The starting design is a 94-residue helical minibinder set against the chaperone modulatory protein CbpM from Rhodospirillales, whose sequence here may represent a single domain. Every structure and change in binding described below comes from computer prediction rather than laboratory measurement.

Target sequence: MDFEDVLAELDIGASELHSWIDQNWVLPTRQQDSIVFDDADVARVRLIAELRSDMGVNDDAIPVVLRLLDQIYSLRRALSDLNEAISGLPEEVQDQLREKLGSRDDDADEDGDED

Starting design: FFEEFIREFEEFGFFEDVSLLLAYIQLFIELFEEIAEHIKDPELRRRFKEIIKAFKKALKRNDKDPEKIHEAFREFLEEILFAYRVHKAEKRRQ

Computed backbone of the complex, before any changes:
């Protein structure tokens, strides 16, 4: 989708979308003097609009919220990739890997006494 | 998008690794705490904060059982979604 497709699809103002790009809230691709939004970019623009309009979230919070969402999607993608790689292995190997991953994480199980 | 976002995480699947599951969930807690601190509507803000607080308590009680952790997370997302839907319905009546 290009810039004007996004404006029409999401019913937002041109100056608002320009401002969001200038503030790095959304990072679309420049292509031959056009601004191109992929599916993730459109979803990000839609989320910004919903936070501001439907929830009434202050603009001061928007960049922090977007940073946290980026972290969530990055972790989700890494876990999904790991799960797919594991699913291609024999089930006995999958069980061994799950045990080892749990054991490594349990190495930090001494995080303090709740007395 | 918000509703699809929530449903997508309910469909993410079950993790048996408690440490990874808790790390993933902690990002959601931080996300919704930041959202709640900056919501203009005081009733929605209060409701989100109450839901987050209840969820954090449920996590502490079940920090070794991935099935109970996953159930608590699903309940948290459903309560957040319900509070949002009620808020949207009230705004449309105005």
């Amino acid at each position: 989708m290009d810039f004007e497709d996004v404006l029409a699809e999401l019913d937002i103002g041109a100056s608002e979308l320009h401002s969001w790009i200038d503030q790095n809230w959304v990072l679309p691709t420049r292509q031959q003097d056009s601004i191109v939004f992929d599916d993730a970019d459109v979803a990000r623009v839609r989320l910004i609009a919903e936070l501001r309009s439907d929830m009434g979230v202050n603009d001061d919070a928007i960049p922090v919220v977007l940073r946290l969402l980026d972290q969530i999607y990055s972790l989700r993608r890494a876990l999904s990739d790991l799960n797919e790689a594991i699913s291609g292995l024999p089930e006995e190997v999958q069980d061994q890997l799950r045990e080892k991953l749990g054991s490594r994480d349990d190495d930090a199980d001494e995080d303090g006494d709740e007395d | 998008f918000f509703e699809e976002f929530i449903r997508e995480f309910e469909e993410f699947g079950f993790f048996e690794d408690v440490s990874l599951l808790l790390a993933y969930i902690q990002l959601f807690i931080e996300l919704f705490e930041e959202i709640a601190e900056h919501i203009k509507d005081p009733e929605l803000r209060r409701r989100f904060k109450e839901i987050i607080k209840a969820f954090k308590k449920a996590l502490k009680r079940n920090d070794k059982d991935p099935e109970k952790i996953h159930e608590a997370f699903r309940e948290f997302l459903e309560e957040i979604l319900f509070a949002y839907r009620v808020h949207k319905a009230e705004k449309r009546r105005q």

The binder's first two helices and the loop between them cover a largely hydrophobic surface formed by target L47, L51, M55, V65, L68, L69, I72, L75 and L79. Binder E8 forms a salt bridge with target R76, while binder H38 and K40 pair their backbones with a target loop, at N58 and G56 respectively. From the fourth helix, binder Y84, H87 and K91 make hydrogen bonds around target S53 and D54.

All mutations are in the binder. Each design is built from and compared with the reference, the best design so far, which is initially the starting design.

Q: What happens with F5V and F9I?

A: The pair is expected to reduce affinity, so the reference stands. In the first helix, binder F5 lies against target L69 and Y73, and F9 against target I72. The mutant has no reliable pose. Shorter, beta-branched side chains may cover this patch less well than the rings.

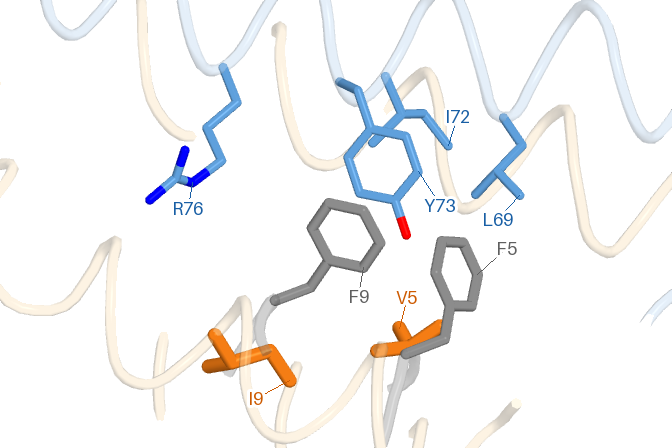
F5V and F9I near target L69, I72, Y73 and R76, with old side chains gray, new ones orange and target residues blue. Each close-up shows one of several predicted models, with close polar atoms joined by dashes; the description keeps to bonds found in a majority of the models.

Q: How does F9W fare alongside F15L?

A: This design is expected to reduce affinity and is set aside. Binder F9 normally meets target I72, and F15, in the following loop, meets target L79. With the mutant's placement uncertain, crowding by tryptophan and lost coverage from leucine are both possible.

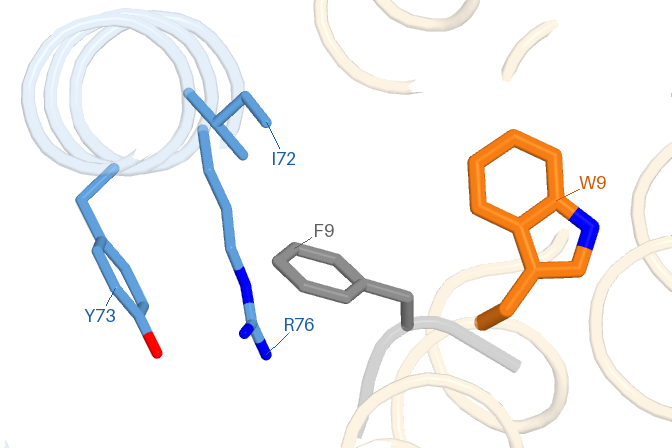
F9W laid onto the reference pose, near target I72, Y73 and R76.

Q: What do H38Y and L44F do?

A: They are expected to reduce affinity sharply and are dropped. Binder H38 ends the second helix, touching target A61 and pairing backbones with target N58. Binder L44, in the third helix, has no consistent target contact. No dependable pose emerges; the larger rings might crowd the target loop or disturb the binder's own packing.

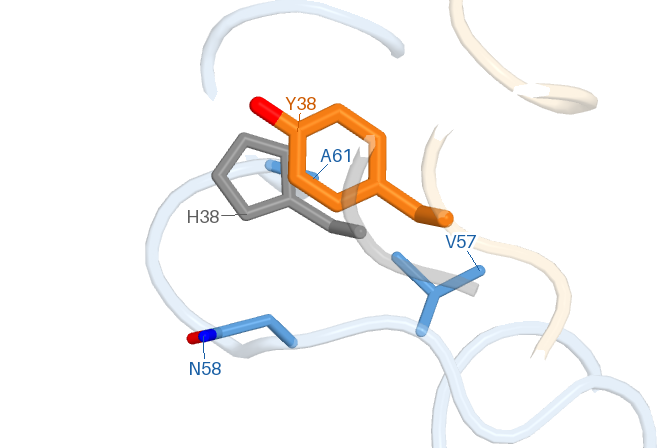
H38Y beside target V57, N58 and A61.

Q: What about F28N with H38N?

A: These mutations are expected to enhance affinity, and both enter the reference. Binder N38 keeps histidine's contacts and adds a hydrogen bond from its backbone to target N58. In the second helix, binder N28 only grazes target I72, where phenylalanine made firm contact. A compact polar residue beside the loop is a plausible source of the gain, though neither mutation is tested alone.

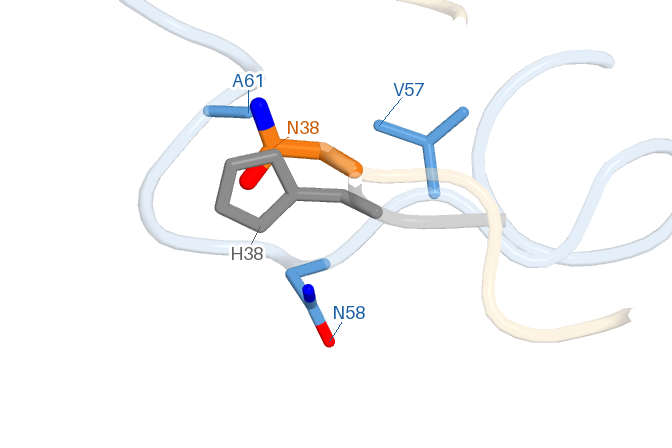
H38N beside target V57, N58 and A61.

Q: How does binding respond to L31K and Y84R?

A: A large reduction in affinity is expected, and neither is kept. Binder L31 nestles among target V65, L68, L69 and I72, while Y84 hydrogen-bonds to target D54 and rests on M55. The mutant cannot be placed reliably. Burying lysine's charge in that hydrophobic patch is probably costly, and arginine may be a poor substitute for the ring despite the nearby acid.

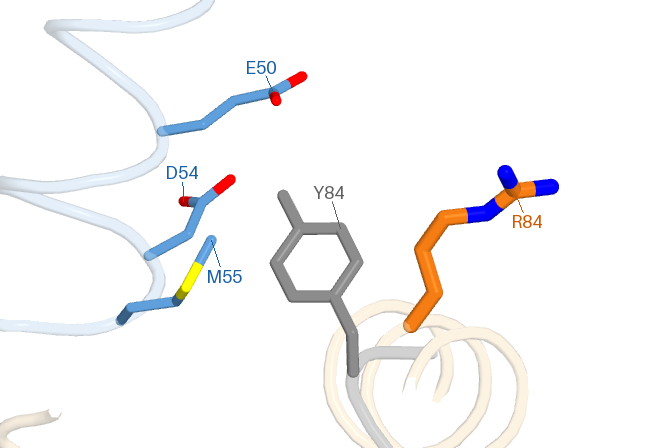
Y84R laid onto the reference pose, near target E50, D54 and M55.

Q: Where do F1V and F48L lead?

A: They are expected to reduce affinity greatly, leaving the reference unchanged. Binder F1 reaches target L47 and L69 from the chain's tip, whereas F48, in the third helix, just brushes target M55. Shrinking F48 could loosen the binder's interior, but without a trustworthy pose the cause remains open.

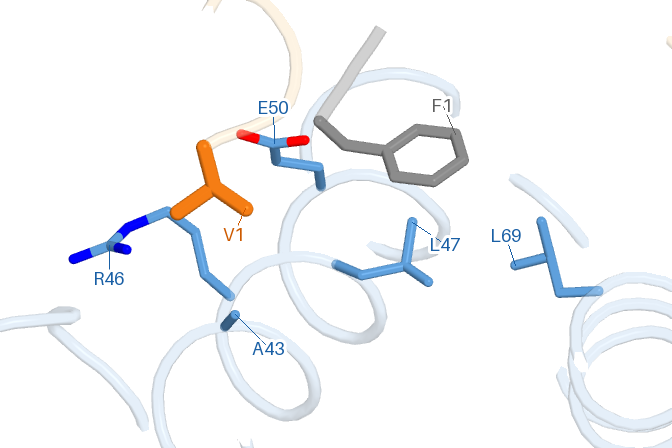
F1V laid onto the reference pose, near target A43, R46, L47, E50 and L69.

Q: What is the effect of F12L plus I35H?

A: The pair is expected to reduce affinity steeply and is discarded. Binder F12 lies in a loop against target R76 and L79, and I35 in the second helix against target L51 and V65. The mutant's pose is unresolved. Leucine offers less surface than a ring, and polar histidine probably suits the greasy site poorly.

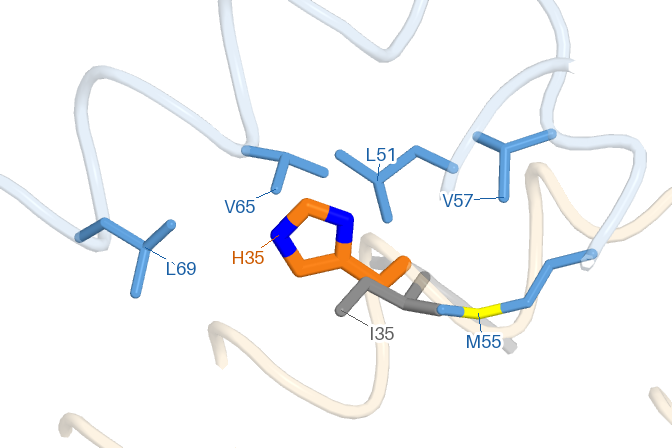
I35H laid onto the reference pose, near target L51, M55, V57, V65 and L69.

Q: What follows from F5L and N28V?

A: Affinity is expected to stay about level, so the reference is retained. Binder L5 holds on to target L69 and Y73 but loses phenylalanine's contact with I72. Binder V28 now presses against that same isoleucine, so the two changes may offset each other.

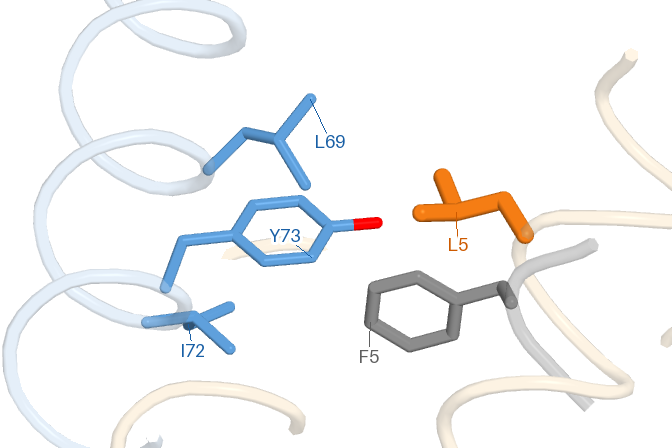
F5L beside target L69, I72 and Y73.

Q: How do E8V and Y84L perform?

A: They are expected to reduce affinity and are not adopted. Binder V8 still touches target R76 but gives up glutamate's salt bridge there and its hydrogen bond to target Y73. Binder L84 stays on target M55 but loses tyrosine's hydrogen bond to D54. Hydrophobic contact alone appears insufficient at one or both sites.

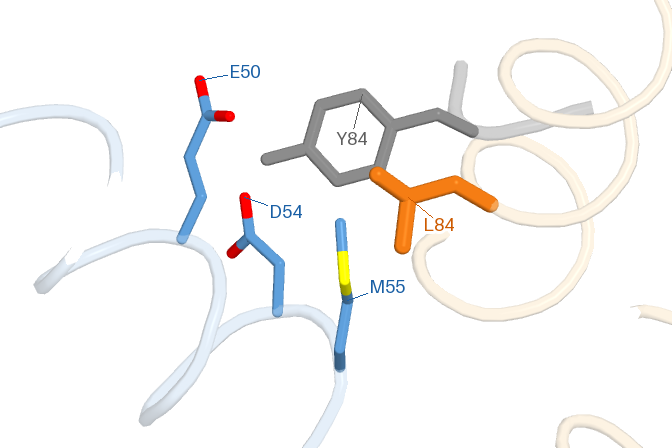
Y84L beside target E50, D54 and M55.

Q: What comes of Y24Q with N38L?

A: This combination is expected to reduce affinity severely, and the reference holds. Binder Y24 spreads from the second helix across target I72, L75 and R76, while N38 bonds to the loop at target N58. No credible pose is found. Glutamine would lose the broad aromatic face, and leucine may fit the polar loop poorly.

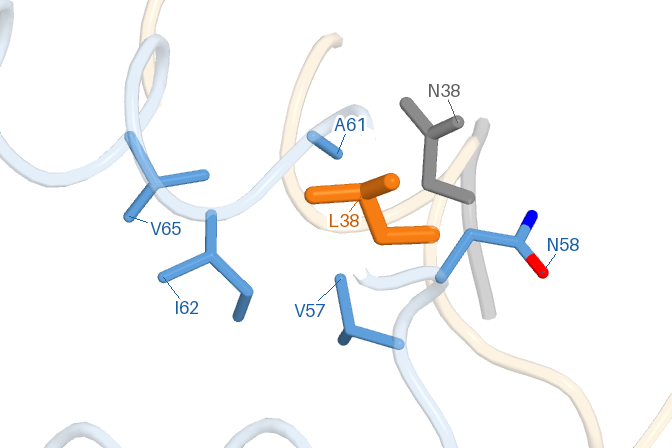
N38L laid onto the reference pose, near target V57, N58, A61, I62 and V65.

Q: What results from F2K and N38M?

A: A major reduction in affinity is expected, so both are dropped. Binder F2 lies on target M55, an unpromising partner for charged lysine, and methionine replaces the asparagine beside target N58. The pose is again uncertain. Tyrosine, leucine and methionine at binder position 38 all accompany losses, suggesting a preference for small polar residues, though each comes with another mutation.

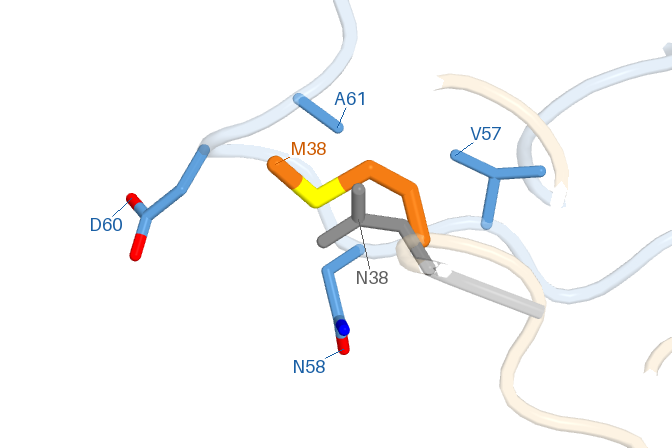
N38M laid onto the reference pose, near target V57, N58, D60 and A61.

Q: What changes with E16W and I39M?

A: Together they are expected to enhance affinity, and this becomes the reference. Both sit in binder loops. E16 skims target R98, whereas W16 skims target L101; M39, like the isoleucine it replaces, lightly touches target M55, G56 and V57. Binder L27 regains target Q71, but several hydrogen bonds from the fourth helix disappear. These contacts do not explain the gain.

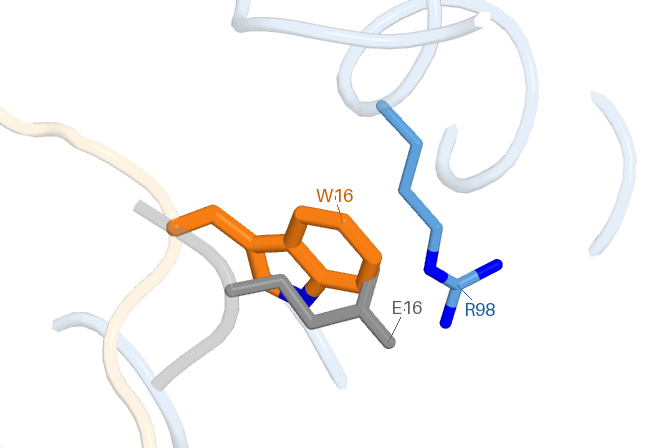
E16W near target R98.

Q: How do F15Y and K40R compare with the reference?

A: They are expected to leave affinity essentially unchanged and are not carried forward. Binder Y15 rests on target L79 as phenylalanine does. Binder R40 preserves the backbone pairing with target G56 and turns a packing contact with target N58 into a hydrogen bond. Both substitutions conserve the side chain's character, which may be why little changes.

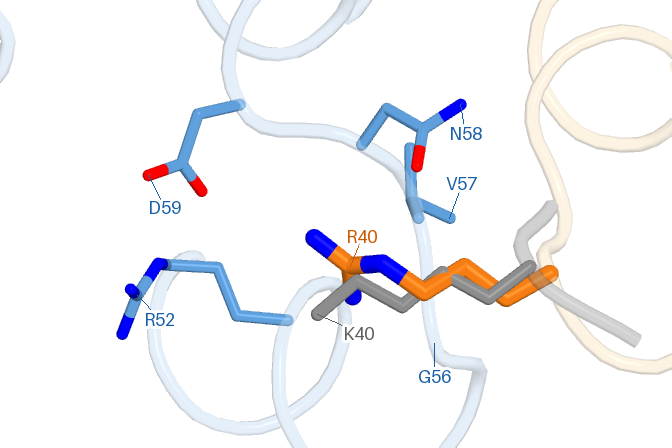
K40R near target R52, G56, V57, N58 and D59.

Q: What do F1Y and Y84N bring?

A: They are expected to reduce affinity substantially, and the reference stays. Binder F1 currently meets target L47, M55 and L69, while Y84 lies on target M55 and bonds to the backbone of D54. The mutant lacks a reliable pose. An added hydroxyl may suit the first site poorly, and asparagine may be too short for the second.

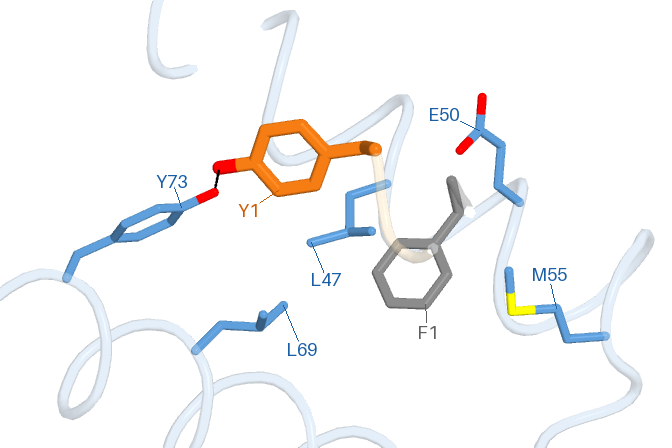
F1Y near target L47, E50, M55, L69 and Y73.

Q: What happens when F1S is paired with E8D?

A: This design is expected to enhance affinity greatly and takes over as the reference. Binder S1 leaves phenylalanine's hydrophobic site and touches target R46. Binder F2 and F5 now reach target L47, and F2's backbone bonds to target E50. Binder D8 keeps the hydrogen bond to target Y73, trading the R76 salt bridge for a bond from its own backbone. Shorter side chains may let the first helix settle more closely, though their separate contributions are unknown.

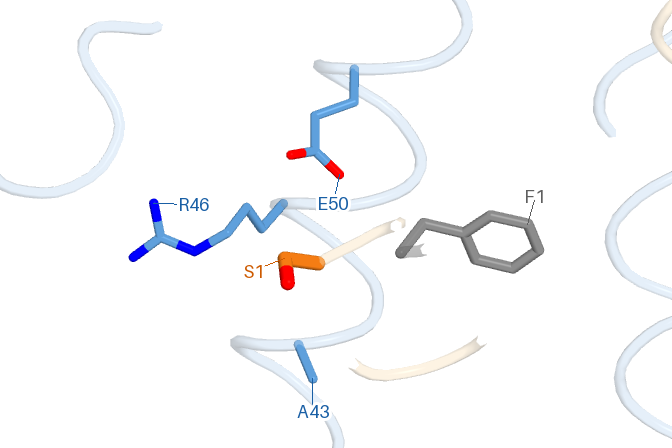
F1S near target A43, R46 and E50, with the old binder laid onto the new pose.

Q: What is the outcome of F15I and D17S?

A: Affinity is expected to be reduced markedly, so neither is retained. Binder F15 contacts target L79, and D17, in the same loop, touches target L101 and forms a salt bridge with R104. Neither replacement keeps a consistent contact. The binder shifts, also losing its D8 hydrogen bond to target Y73, which suggests that this loop helps set the pose.

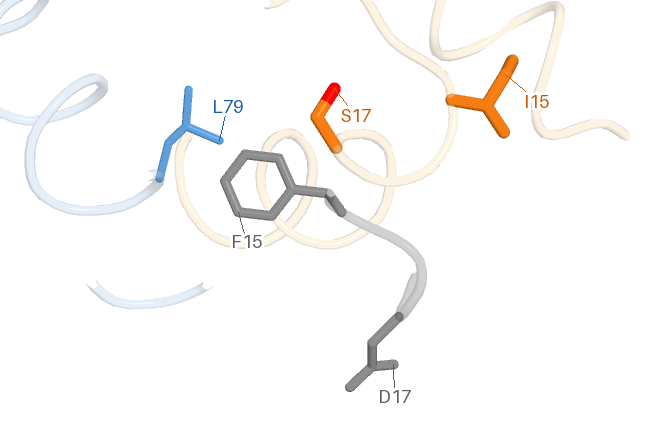
D17S and F15I near target L79, with the old binder laid onto the new pose.

Q: How does S1W fare with Y84K?

A: The pair is expected to reduce affinity strongly and is set aside. Binder S1 touches target R46, and Y84 engages target D54 and M55. Although the mutant cannot be positioned reliably, tryptophan might crowd the start of the first helix. Lysine, like the other replacements for Y84, cannot supply both a ring and a hydroxyl.

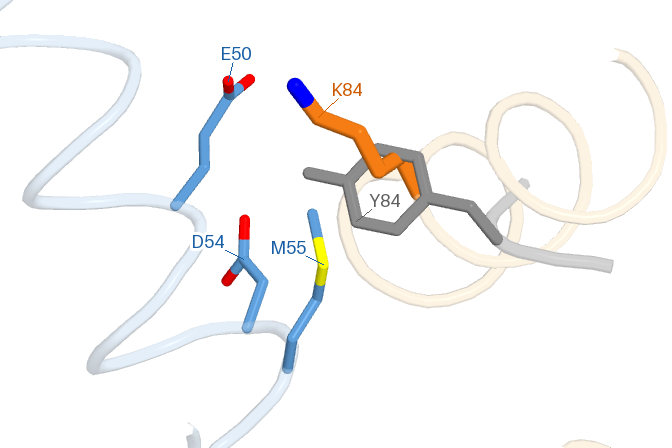
Y84K laid onto the reference pose, near target E50, D54 and M55.

Q: What do F5Y and N28F produce?

A: They are expected to enhance affinity, and both join the reference. Binder Y5 keeps phenylalanine's contacts with target A43, L47, L69 and Y73. Restoring binder F28 brings back firm contact with target I72, although binder F9 lets go of it. Binder D8 gains a salt bridge with target R76, and Y24 reaches target L79. Fuller packing plausibly helps, and F28's return hints that N38 drove the earlier gain.

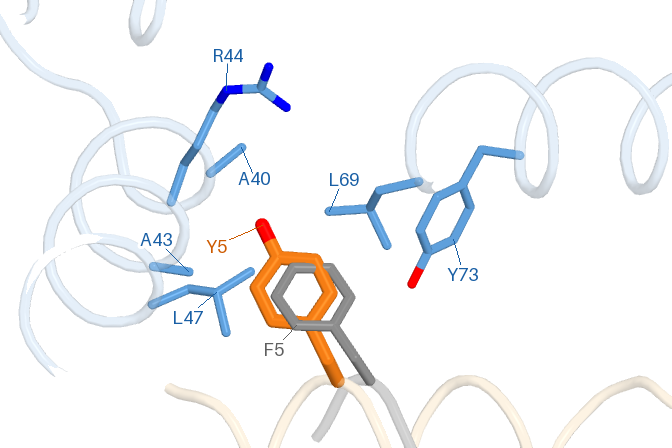
F5Y among target A40, A43, R44, L47, L69 and Y73.

That design is the best overall. It carries F1S, F5Y, E8D, E16W, H38N and I39M, and is expected to bind far more strongly than the starting design.

Final design: SFEEYIRDFEEFGFFWDVSLLLAYIQLFIELFEEIAENMKDPELRRRFKEIIKAFKKALKRNDKDPEKIHEAFREFLEEILFAYRVHKAEKRRQ

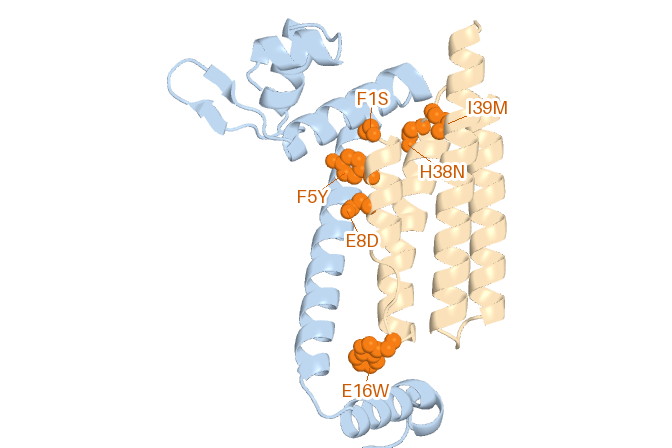
The final complex, with the target pale blue, the binder pale orange and side chains that differ from the start shown as orange spheres.

The predictions favor broad hydrophobic coverage of CbpM, though paired mutations leave individual preferences tentative. Aromatic binder residues at 2, 5 and 9 cover target L47, M55, L69 and Y73, while those at 12, 15, 24 and 28 cover the stretch from target I72 to N83. Binder L27, L31 and I35 supply aliphatic contacts from target L51 and V65 through L75. In the final model, binder W16 extends this surface to target I86, R98 and L101, and M39 rests on target M55.

Around the edges, the predictions favor a small serine at binder position 1, an acid at 8 for target Y73 and R76, and asparagine at 38 with backbone pairing to the target's G56 to N58 loop. They also favor keeping binder D17 and Y84, the latter bridging target D54 and M55. They argue against charged or polar residues at binder 2, 31 and 35, smaller side chains at 12, 15 and 24, bulky or hydrophobic residues at 38, and replacing the tyrosine at 84.